# Fitting a nanobody to the helices and loop of an HGH1 homolog

The site on the protein HGH1 homolog from Rhagoletis pomonella posed a problem of mixed chemistry. Its helices displayed leucines, a valine and a phenylalanine between acidic side chains, while the adjoining loop was polar and carried an arginine. A binder had to cover the greasy surface without stranding charged groups away from water.

The target sequence: MANAETSEDAHTATIKELITFMHPTQRLDLKAVALTHVLSLTGSEEGKKAILTLDDVLVALFNLTNDDNHTVAKDAILSLINLSAEGEGAIRVYETAKSLIPVRRYFYIFA

The starting nanobody, 122 residues long: QVQLVESGGGLVQAGASLRLSCAASGSIFTDGPSIEGWYRQAPGKQRELVAAIFNASGYPNYADSVKGRFTISRDRAKNMVYLQMNSLKPEDTAVYYCNFNARRGGEQYDSWGQGTQVTVSS

Computed backbone of the complex, before any changes:
């Protein structure tokens, strides 16, 4: 198993850990803490790039937009908004949404 | 199976400091995704998160009510997690619990200590 030896590898290990705690069956408090950290990462270009290299993060975020907890759902939505602010991120977010959920359901969020 | 034991609680005056320690019976920092945390439960209330720290990133998260006053930290070599509590208030009175949560090989591990009482008198 490879160790995280670069800043990109360190971000990947952090993001994979966060995906673990974003799992739908995870304890609510741990989901909330993980989303707070993901949202913080979307505040930098390096963090956004790391997130956008892993399809599983985008899938996890989309799944959490419908979470029963309002704060979790809000932070997931804000994370996706931040990620889609620029062209490449917007394309990646759109393609993930298209692959997961009928276009009508997500049209309101991204139209 | 990791066992967790908290220590360092006690009765103190408002404005004082305490340092809580959580000793783990096995390695908690060597494998896979995990999070270590401090929780508290006051009489008649639900258990609430106080502070948490992710294994991979080492990034801490704090409840709003303790930000700037409490600090979570780790000694990875000793399998210890700490909570430094400064400027204690009567509202901080609770039983404090250490928690270790991990998901490895498709299994969830969720270990809790027995708790340590912190009482802050006005």
């Amino acid at each position: 198993m490879a160790n995280a030896e670069t800043s990109e590898d360190a971000h990947t290990a952090t993001i994979k850990e966060l995906i673990t705690f974003m799992h739908p069956t995870q304890r609510l408090d741990l989901k909330a803490v993980a989303l707070t950290h993901v949202l913080s990462l979307t505040g930098s270009e390096e963090g956004k790039k790391a997130i956008l290299t892993l399809d599983d993060v985008l899938v996890a975020l989309f799944n959490l937009t419908n979470d029963d907890n309002h704060t979790v759902a809000k932070d997931a939505i804000l994370s996706l908004i931040n990620l889609s602010a620029e062209g490449e991120g917007a394309i990646r977010v759109y393609e993930t949404a298209k692959s997961l959920i009928p276009v009508r359901r997500y049209f309101y969020i991204f139209a | 199976q990791v066992q967790l034991v908290e220590s360092g609680g006690g009765l103190v005056q408002a404005g004082a400091s305490l340092r809580l320690s959580c000793a783990a019976s096995g390695s908690i920092f060597t494998d896979g995704p995990s999070i270590e945390g401090w929780y508290r439960q006051a009489p008649g209330k639900q258990r609430e998160l106080v502070a948490a720290i992710f294994n991979a990133s080492g990034y801490p998260n704090y409840a709003d009510s303790v930000k700037g006053r409490f600090t979570i930290s780790r000694d990875r070599a000793k399998n210890m997690v700490y909570l430094q509590m400064n400027s204690l208030k009567p509202e901080d009175t609770a039983v404090y619990y250490c928690n270790f949560n991990a998901r490895r090989g498709g299994e969830q591990y969720d270990s809790w200590g027995q708790g340590t009482q912190v009482t802050v008198s006005s």

Residues are numbered sequentially along each chain, not by an antibody scheme. All structures and binding changes here were predicted by a computational model, and none was measured.

At the start, the binder's CDR1 and CDR2 loops lay against the target helices, while CDR3 and framework residue Y39 met target R27. Every swap below was in the binder, and each mutant was built from, and compared with, the best design so far.

## G106D

The CDR3 swap G106D was predicted to boost binding. Glycine had made no lasting contact, whereas aspartate just reached target H23. A carboxylate can accept a hydrogen bond from histidine, and replacing glycine can stiffen a loop, but so light a contact left the cause uncertain. D106 was carried forward.

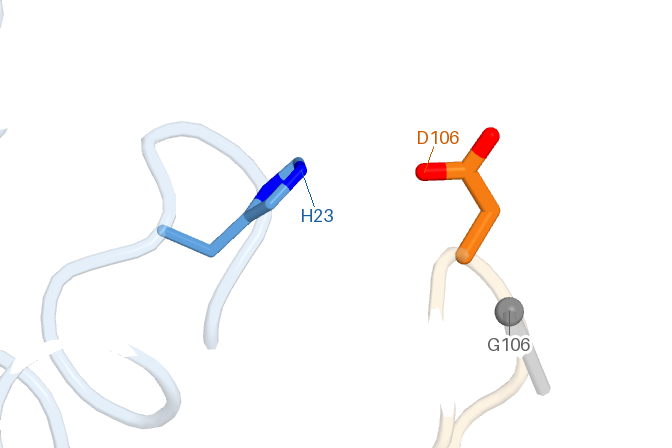
G106D near target H23, with the old binder laid onto the new pose, the old side chain in gray, the new one in orange and target residues in blue. In every panel, a dashed line is a polar contact in that particular model; the description keeps to bonds found in a majority of the models.

## N99H, A102L and D110Y

With N99H, A102L and D110Y in CDR3, the mutant ranked far lower. The model could not place it reliably, so its contacts were unknown. Binder N99 had hydrogen-bonded to target R27, D110 had formed a salt bridge with it, and A102 had grazed target F21. Replacing two of the arginine's partners with rings was a plausible cause.

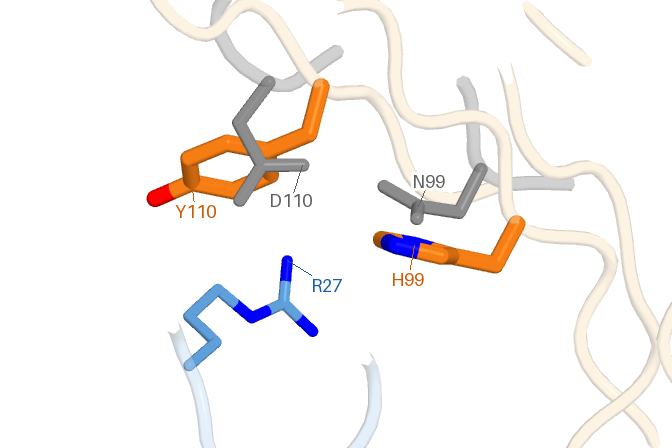
N99H and D110Y beside target R27.

## I35D, A56P and Y59E

Combining I35D in CDR1 with A56P and Y59E in CDR2 was predicted to diminish binding sharply. No dependable pose emerged. I35 had covered target F21 and L30, an unwelcoming place for a charge. Proline, lacking an amide hydrogen, may have disturbed A56's backbone bond to target E17, and glutamate removed the ring that had rested on target H37.

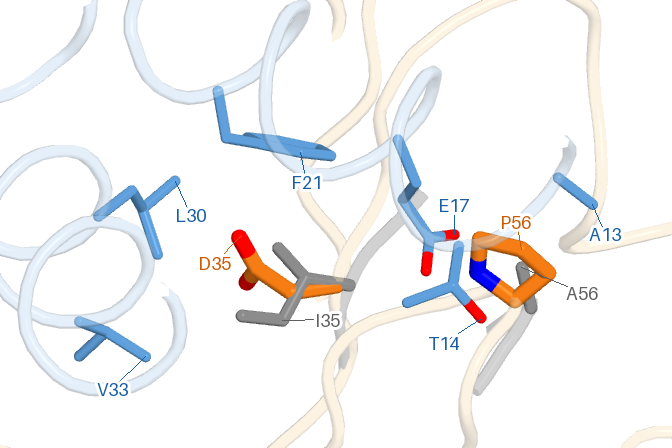
I35D and A56P, laid onto the earlier design's pose, near target A13, E17, F21 and L30.

## S57A, Y59R and N101R

The mutant carrying S57A, Y59R and N101R was expected to be a much weaker binder. Its position on the target was also unresolved. Previously, S57 had touched target T14, Y59 had met H37, and CDR3's N101 had nestled against F21 and L30. A long, charged arginine may have fitted that last spot poorly, though no swap was tested alone.

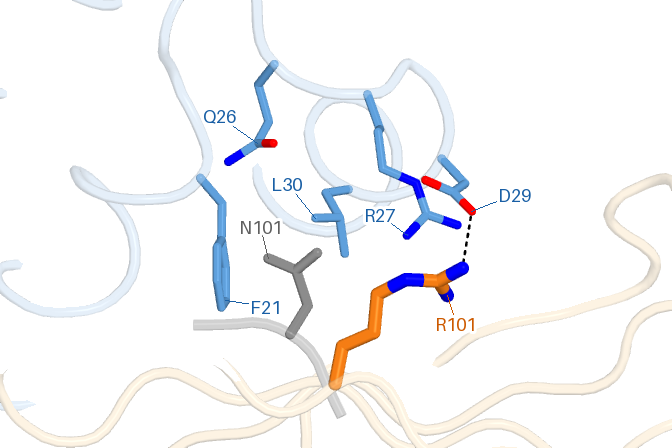
N101R with target F21, Q26, R27, D29 and L30.

## Q108E

Q108E in CDR3 left predicted binding about the same. The glutamate hydrogen-bonded to target Q26, which glutamine had only brushed. Binder N101 and R103 also gained bonds to Q26, and D106 gained one to target H23. These may have done little more than replace bonds to water. The swap was set aside.

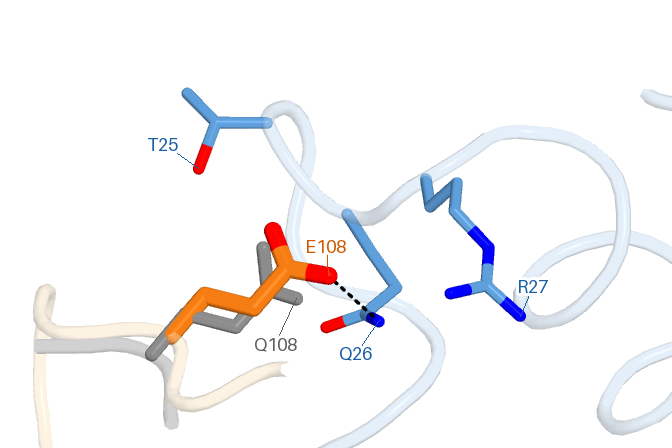
Q108E beside target T25, Q26 and R27.

## S34G, S57V and D106L

After S34G, S57V and D106L, the modelled interaction got much weaker. Glycine preserved the CDR1 backbone bond to target E17. Valine kept serine's contact with target T14, added L18 and H37, and bonded to E17 through its backbone. Leucine lost the light touch on target H23. These contacts did not explain so large a drop, although giving up D106 may have contributed.

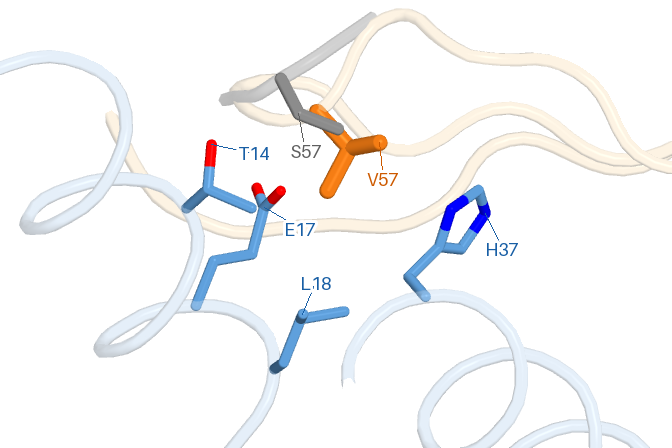
S57V among target T14, E17, L18 and H37.

## N55M, A56K and P60T

The CDR2 swaps N55M, A56K and P60T were predicted to boost binding. Position 55 lost its backbone bond to target E17, while K56 kept its own and brought a positive charge near that acid, without a salt bridge. T60 gained a backbone bond to target H37, where proline had made no steady contact.

Nearby, binder F54 now reached target H37, and Y59 reached T14 and L18. Removing proline may have let the loop settle closer, but the credit belonged to the set. All three were kept.

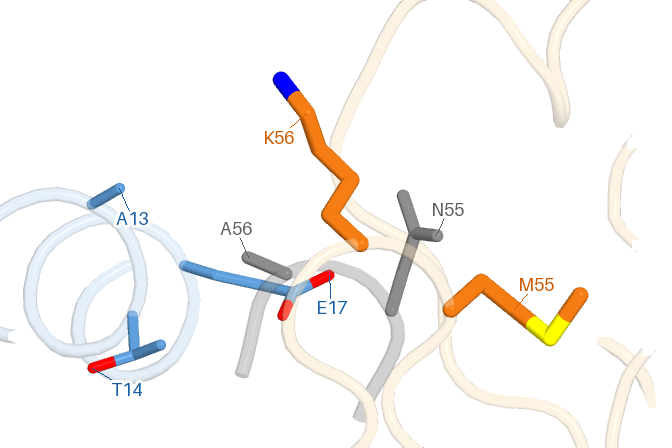
A56K and N55M near target A13, T14 and E17.

## F54Y, K56R and D110S

Together, F54Y, K56R and D110S ranked far lower. Tyrosine retained phenylalanine's packing and hydrogen-bonded to the backbone of target A34, and R56 met target E17 as lysine had. S110 reduced the salt bridge with target R27 to a hydrogen bond, while binder N101 gained a bond to R27. Losing the charge pair or burying a hydroxyl could have outweighed the additions.

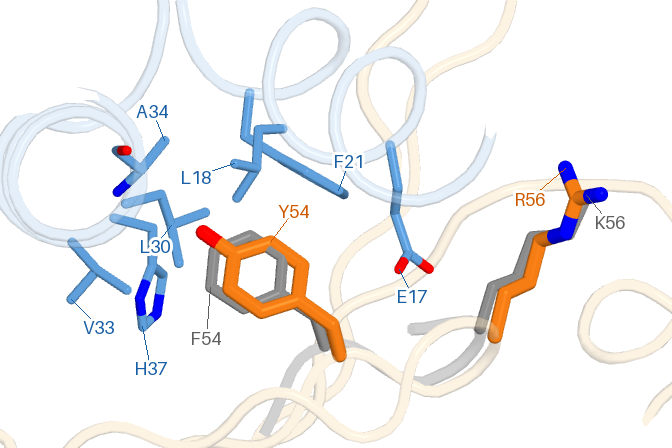
F54Y and K56R with target E17, L18, F21, V33, A34 and H37.

## S34T, S57W and Y59Q

A mutant with S34T, S57W and Y59Q was predicted to bind far more weakly. T34 stayed as peripheral as serine. Tryptophan reached target A13 but gave up the serine side chain's hydrogen bond to target E17. Glutamine kept T14 but lost L18 and H37 on the target, and binder N61 also let go of H37. CDR2 seemed to have lost part of its seat on the helices.

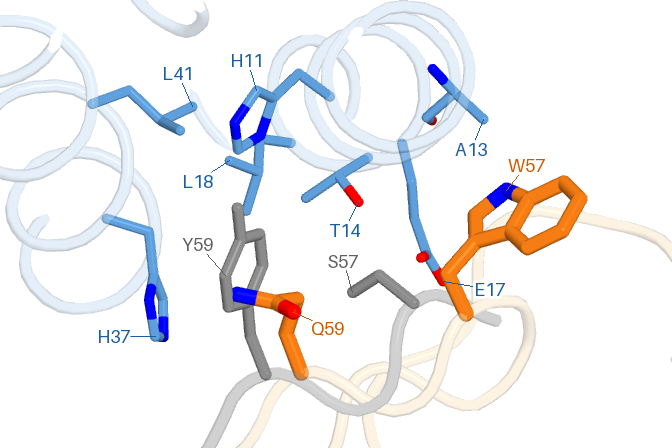
S57W and Y59Q near target A13, T14, E17, L18 and H37.

## Y59L, A102S and Q108E

With Y59L, A102S and Q108E, the modelled interaction got stronger. Leucine covered target T14, L18 and H37 as tyrosine had, suggesting that a nonpolar side chain sufficed there. S102, like alanine, only skimmed target F21. E108 hydrogen-bonded to target Q26 and the backbone of R27.

Elsewhere, binder D106 bonded to target H23, R103 packed against Q26 and framework W112 against R27, while K56 lost its packing on E17. Q108E alone had been neutral in an earlier background, so the gain may have needed its companions. All three were carried forward.

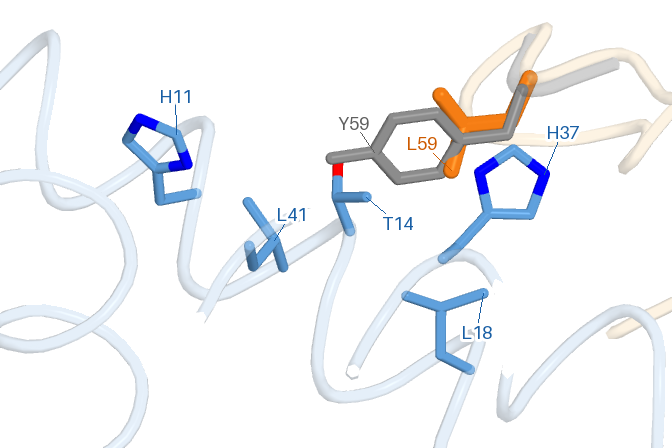
Y59L with target T14, L18 and H37.

## K56Q

The single swap K56Q made no clear difference to predicted binding. Glutamine kept the backbone bond to target E17 and added packing there, while target H37 traded binder N61 for T60 as its partner. Lysine's charge therefore appeared dispensable, though K56 stayed in the best design so far.

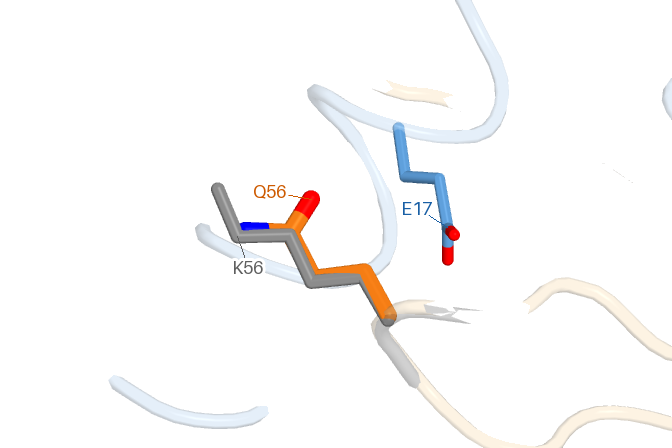
K56Q beside target E17.

## D110K

Reversing a charge with D110K was predicted to diminish binding. The salt bridge to target R27 vanished, lysine found no steady partner, and binder N101 and R103 lost their bonds to target Q26. As a lone swap, this gave direct support for an acid at 110, opposite the positive arginine.

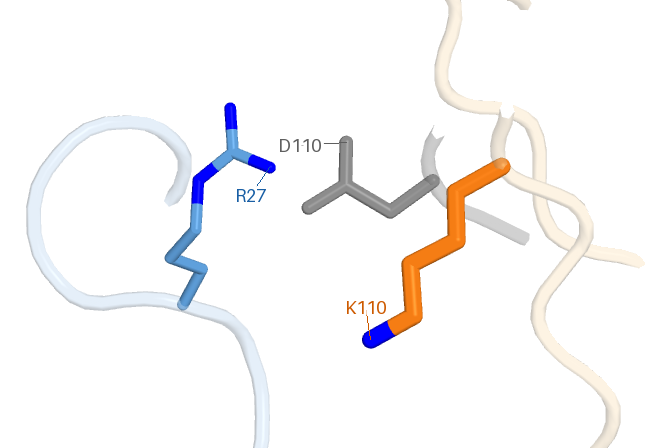
D110K with target R27.

## P33L, I35Q and N61G

The combination of P33L, I35Q and N61G ranked lower. In CDR1, leucine kept target T20 but shifted from F21 to E17, and glutamine set a polar amide against F21 and L30. In CDR2, glycine gave up asparagine's bond to target H37 and most of its contact with V33. Poorer coverage of the hydrophobic patch was a likely contributor.

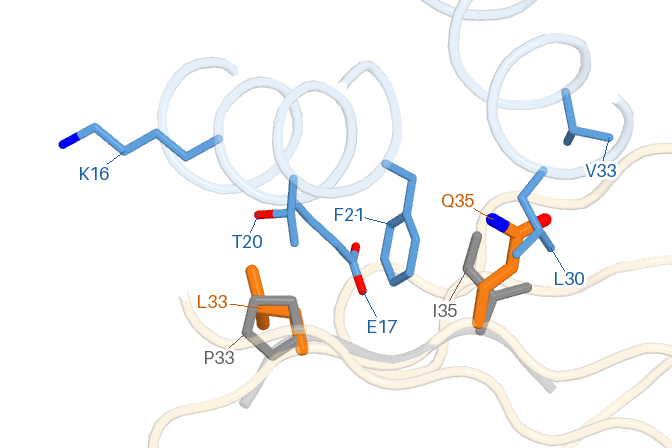
P33L and I35Q near target E17, T20, F21 and L30.

## P33L, F54K and D106L

Introducing P33L, F54K and D106L gave a mutant expected to be a far weaker binder. The model settled on no trustworthy arrangement. F54 had sat amid target L18, F21, V33 and A34, where burying lysine's charge would probably be costly. P33's fit against target F21 and D106's bond to H23 were also at stake.

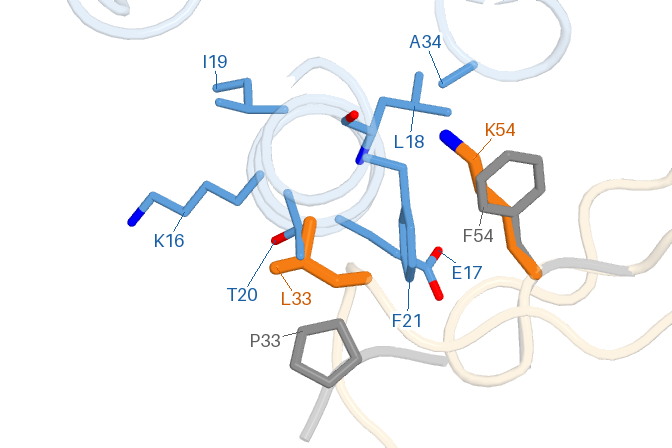
F54K and P33L, laid onto the earlier design's pose, with target E17, L18, T20, F21 and A34.

## S34R, F54V and D110E

S34R, F54V and D110E together weakened the modelled interaction. Position 34 remained marginal, and E110 preserved the salt bridge to target R27, although binder W112 lost contact with that arginine. Valine still touched target E17 and L18 but fell short of F21, V33, A34 and H37. This suggested that position 54 needed size as well as hydrophobicity.

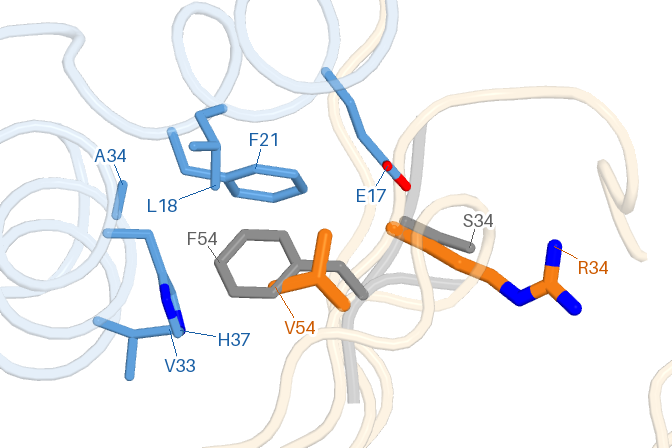
F54V and S34R with target E17, L18, F21, V33, A34 and H37.

## S57R, R103V and E108D

The mutant bearing S57R, R103V and E108D was predicted to bind more weakly. R57 lost serine's side-chain bond to target E17 and formed no salt bridge in return. V103 packed against target T20 and F21 but could not replace arginine's bonds to T25 and Q26. The shorter D108 hardly reached Q26, and binder D106 lost target H23. The polar network along the loop seemed to need longer side chains.

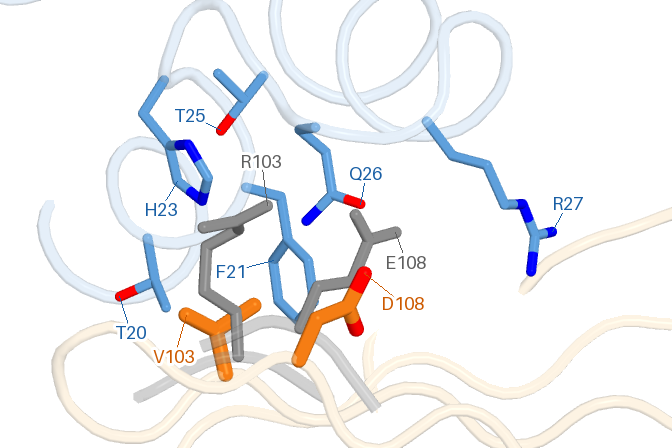
R103V and E108D near target T20, F21, H23, T25, Q26 and R27.

## S34T, I35L and F54Y

The conservative swaps S34T, I35L and F54Y ranked lower. T34 remained at the fringe, and leucine covered target F21 and L30 as isoleucine had. Tyrosine, however, lost phenylalanine's contacts with target A34 and H37, and binder N61 lost H37 too. The hydroxyl may have been awkward here, although F54Y was never tested alone.

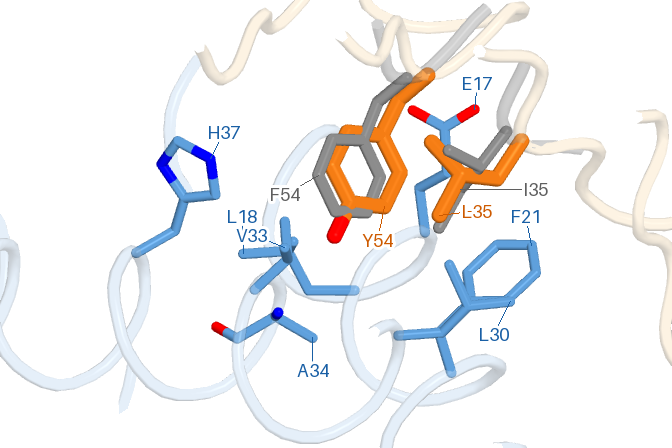
F54Y and I35L with target L18, F21, L30, V33, A34 and H37.

## D31S

With D31S in CDR1, predicted binding was essentially unchanged. Neither side chain made lasting contact with the target, which probably explained why the charge mattered little. The swap was not kept.

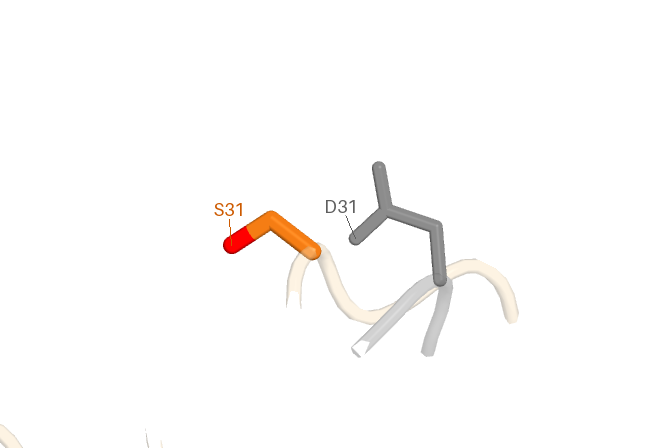
D31S, with no target residue close enough to be drawn.

## What this target wants from a binder

The best design overall was the Y59L, A102S and Q108E mutant, which also inherited G106D, N55M, A56K and P60T. It ranked far higher than the start, and its interface was predicted with confidence.

The final sequence: QVQLVESGGGLVQAGASLRLSCAASGSIFTDGPSIEGWYRQAPGKQRELVAAIFMKSGLTNYADSVKGRFTISRDRAKNMVYLQMNSLKPEDTAVYYCNFNSRRGDEEYDSWGQGTQVTVSS

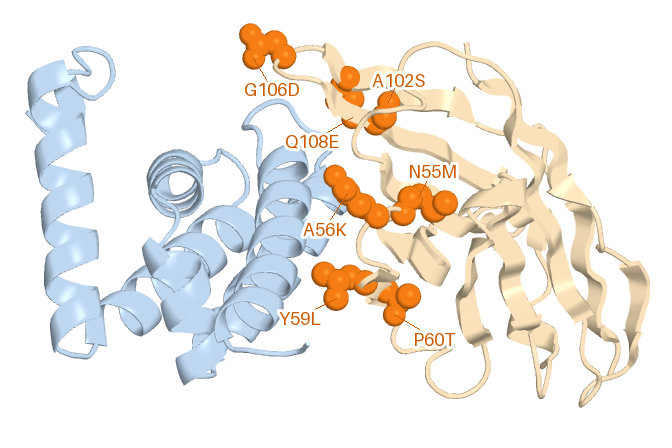
The whole final complex, with the target in pale blue, the binder in pale orange and side chains that differ from the start as orange spheres.

On the helices, the predictions favored nonpolar coverage: binder F54 amid target L18, F21, V33 and A34, flanked by P33, I35 and L59. At the edges, they favored a small serine at 57 bonding to target E17, backed by the backbone of 56, and N61 against target H37.

Around the loop, they favored polar partners. Target R27 was held by an acid at binder 110, together with Y39, N99 and W112. Binder N101, R103 and E108 bonded to target Q26, and D106 to H23. Binder positions 31 and 56 each tolerated losing their charge.

The predictions argued against lysine at 110 and, less directly because those swaps came in groups, against polar or charged groups at 35 and 54, shrinking 54, enlarging 57, or shortening 103 and 108. They favored hydrophobic side chains on the greasy patch and matched charges beside it, while extra contacts alone did not reliably raise a design's rank.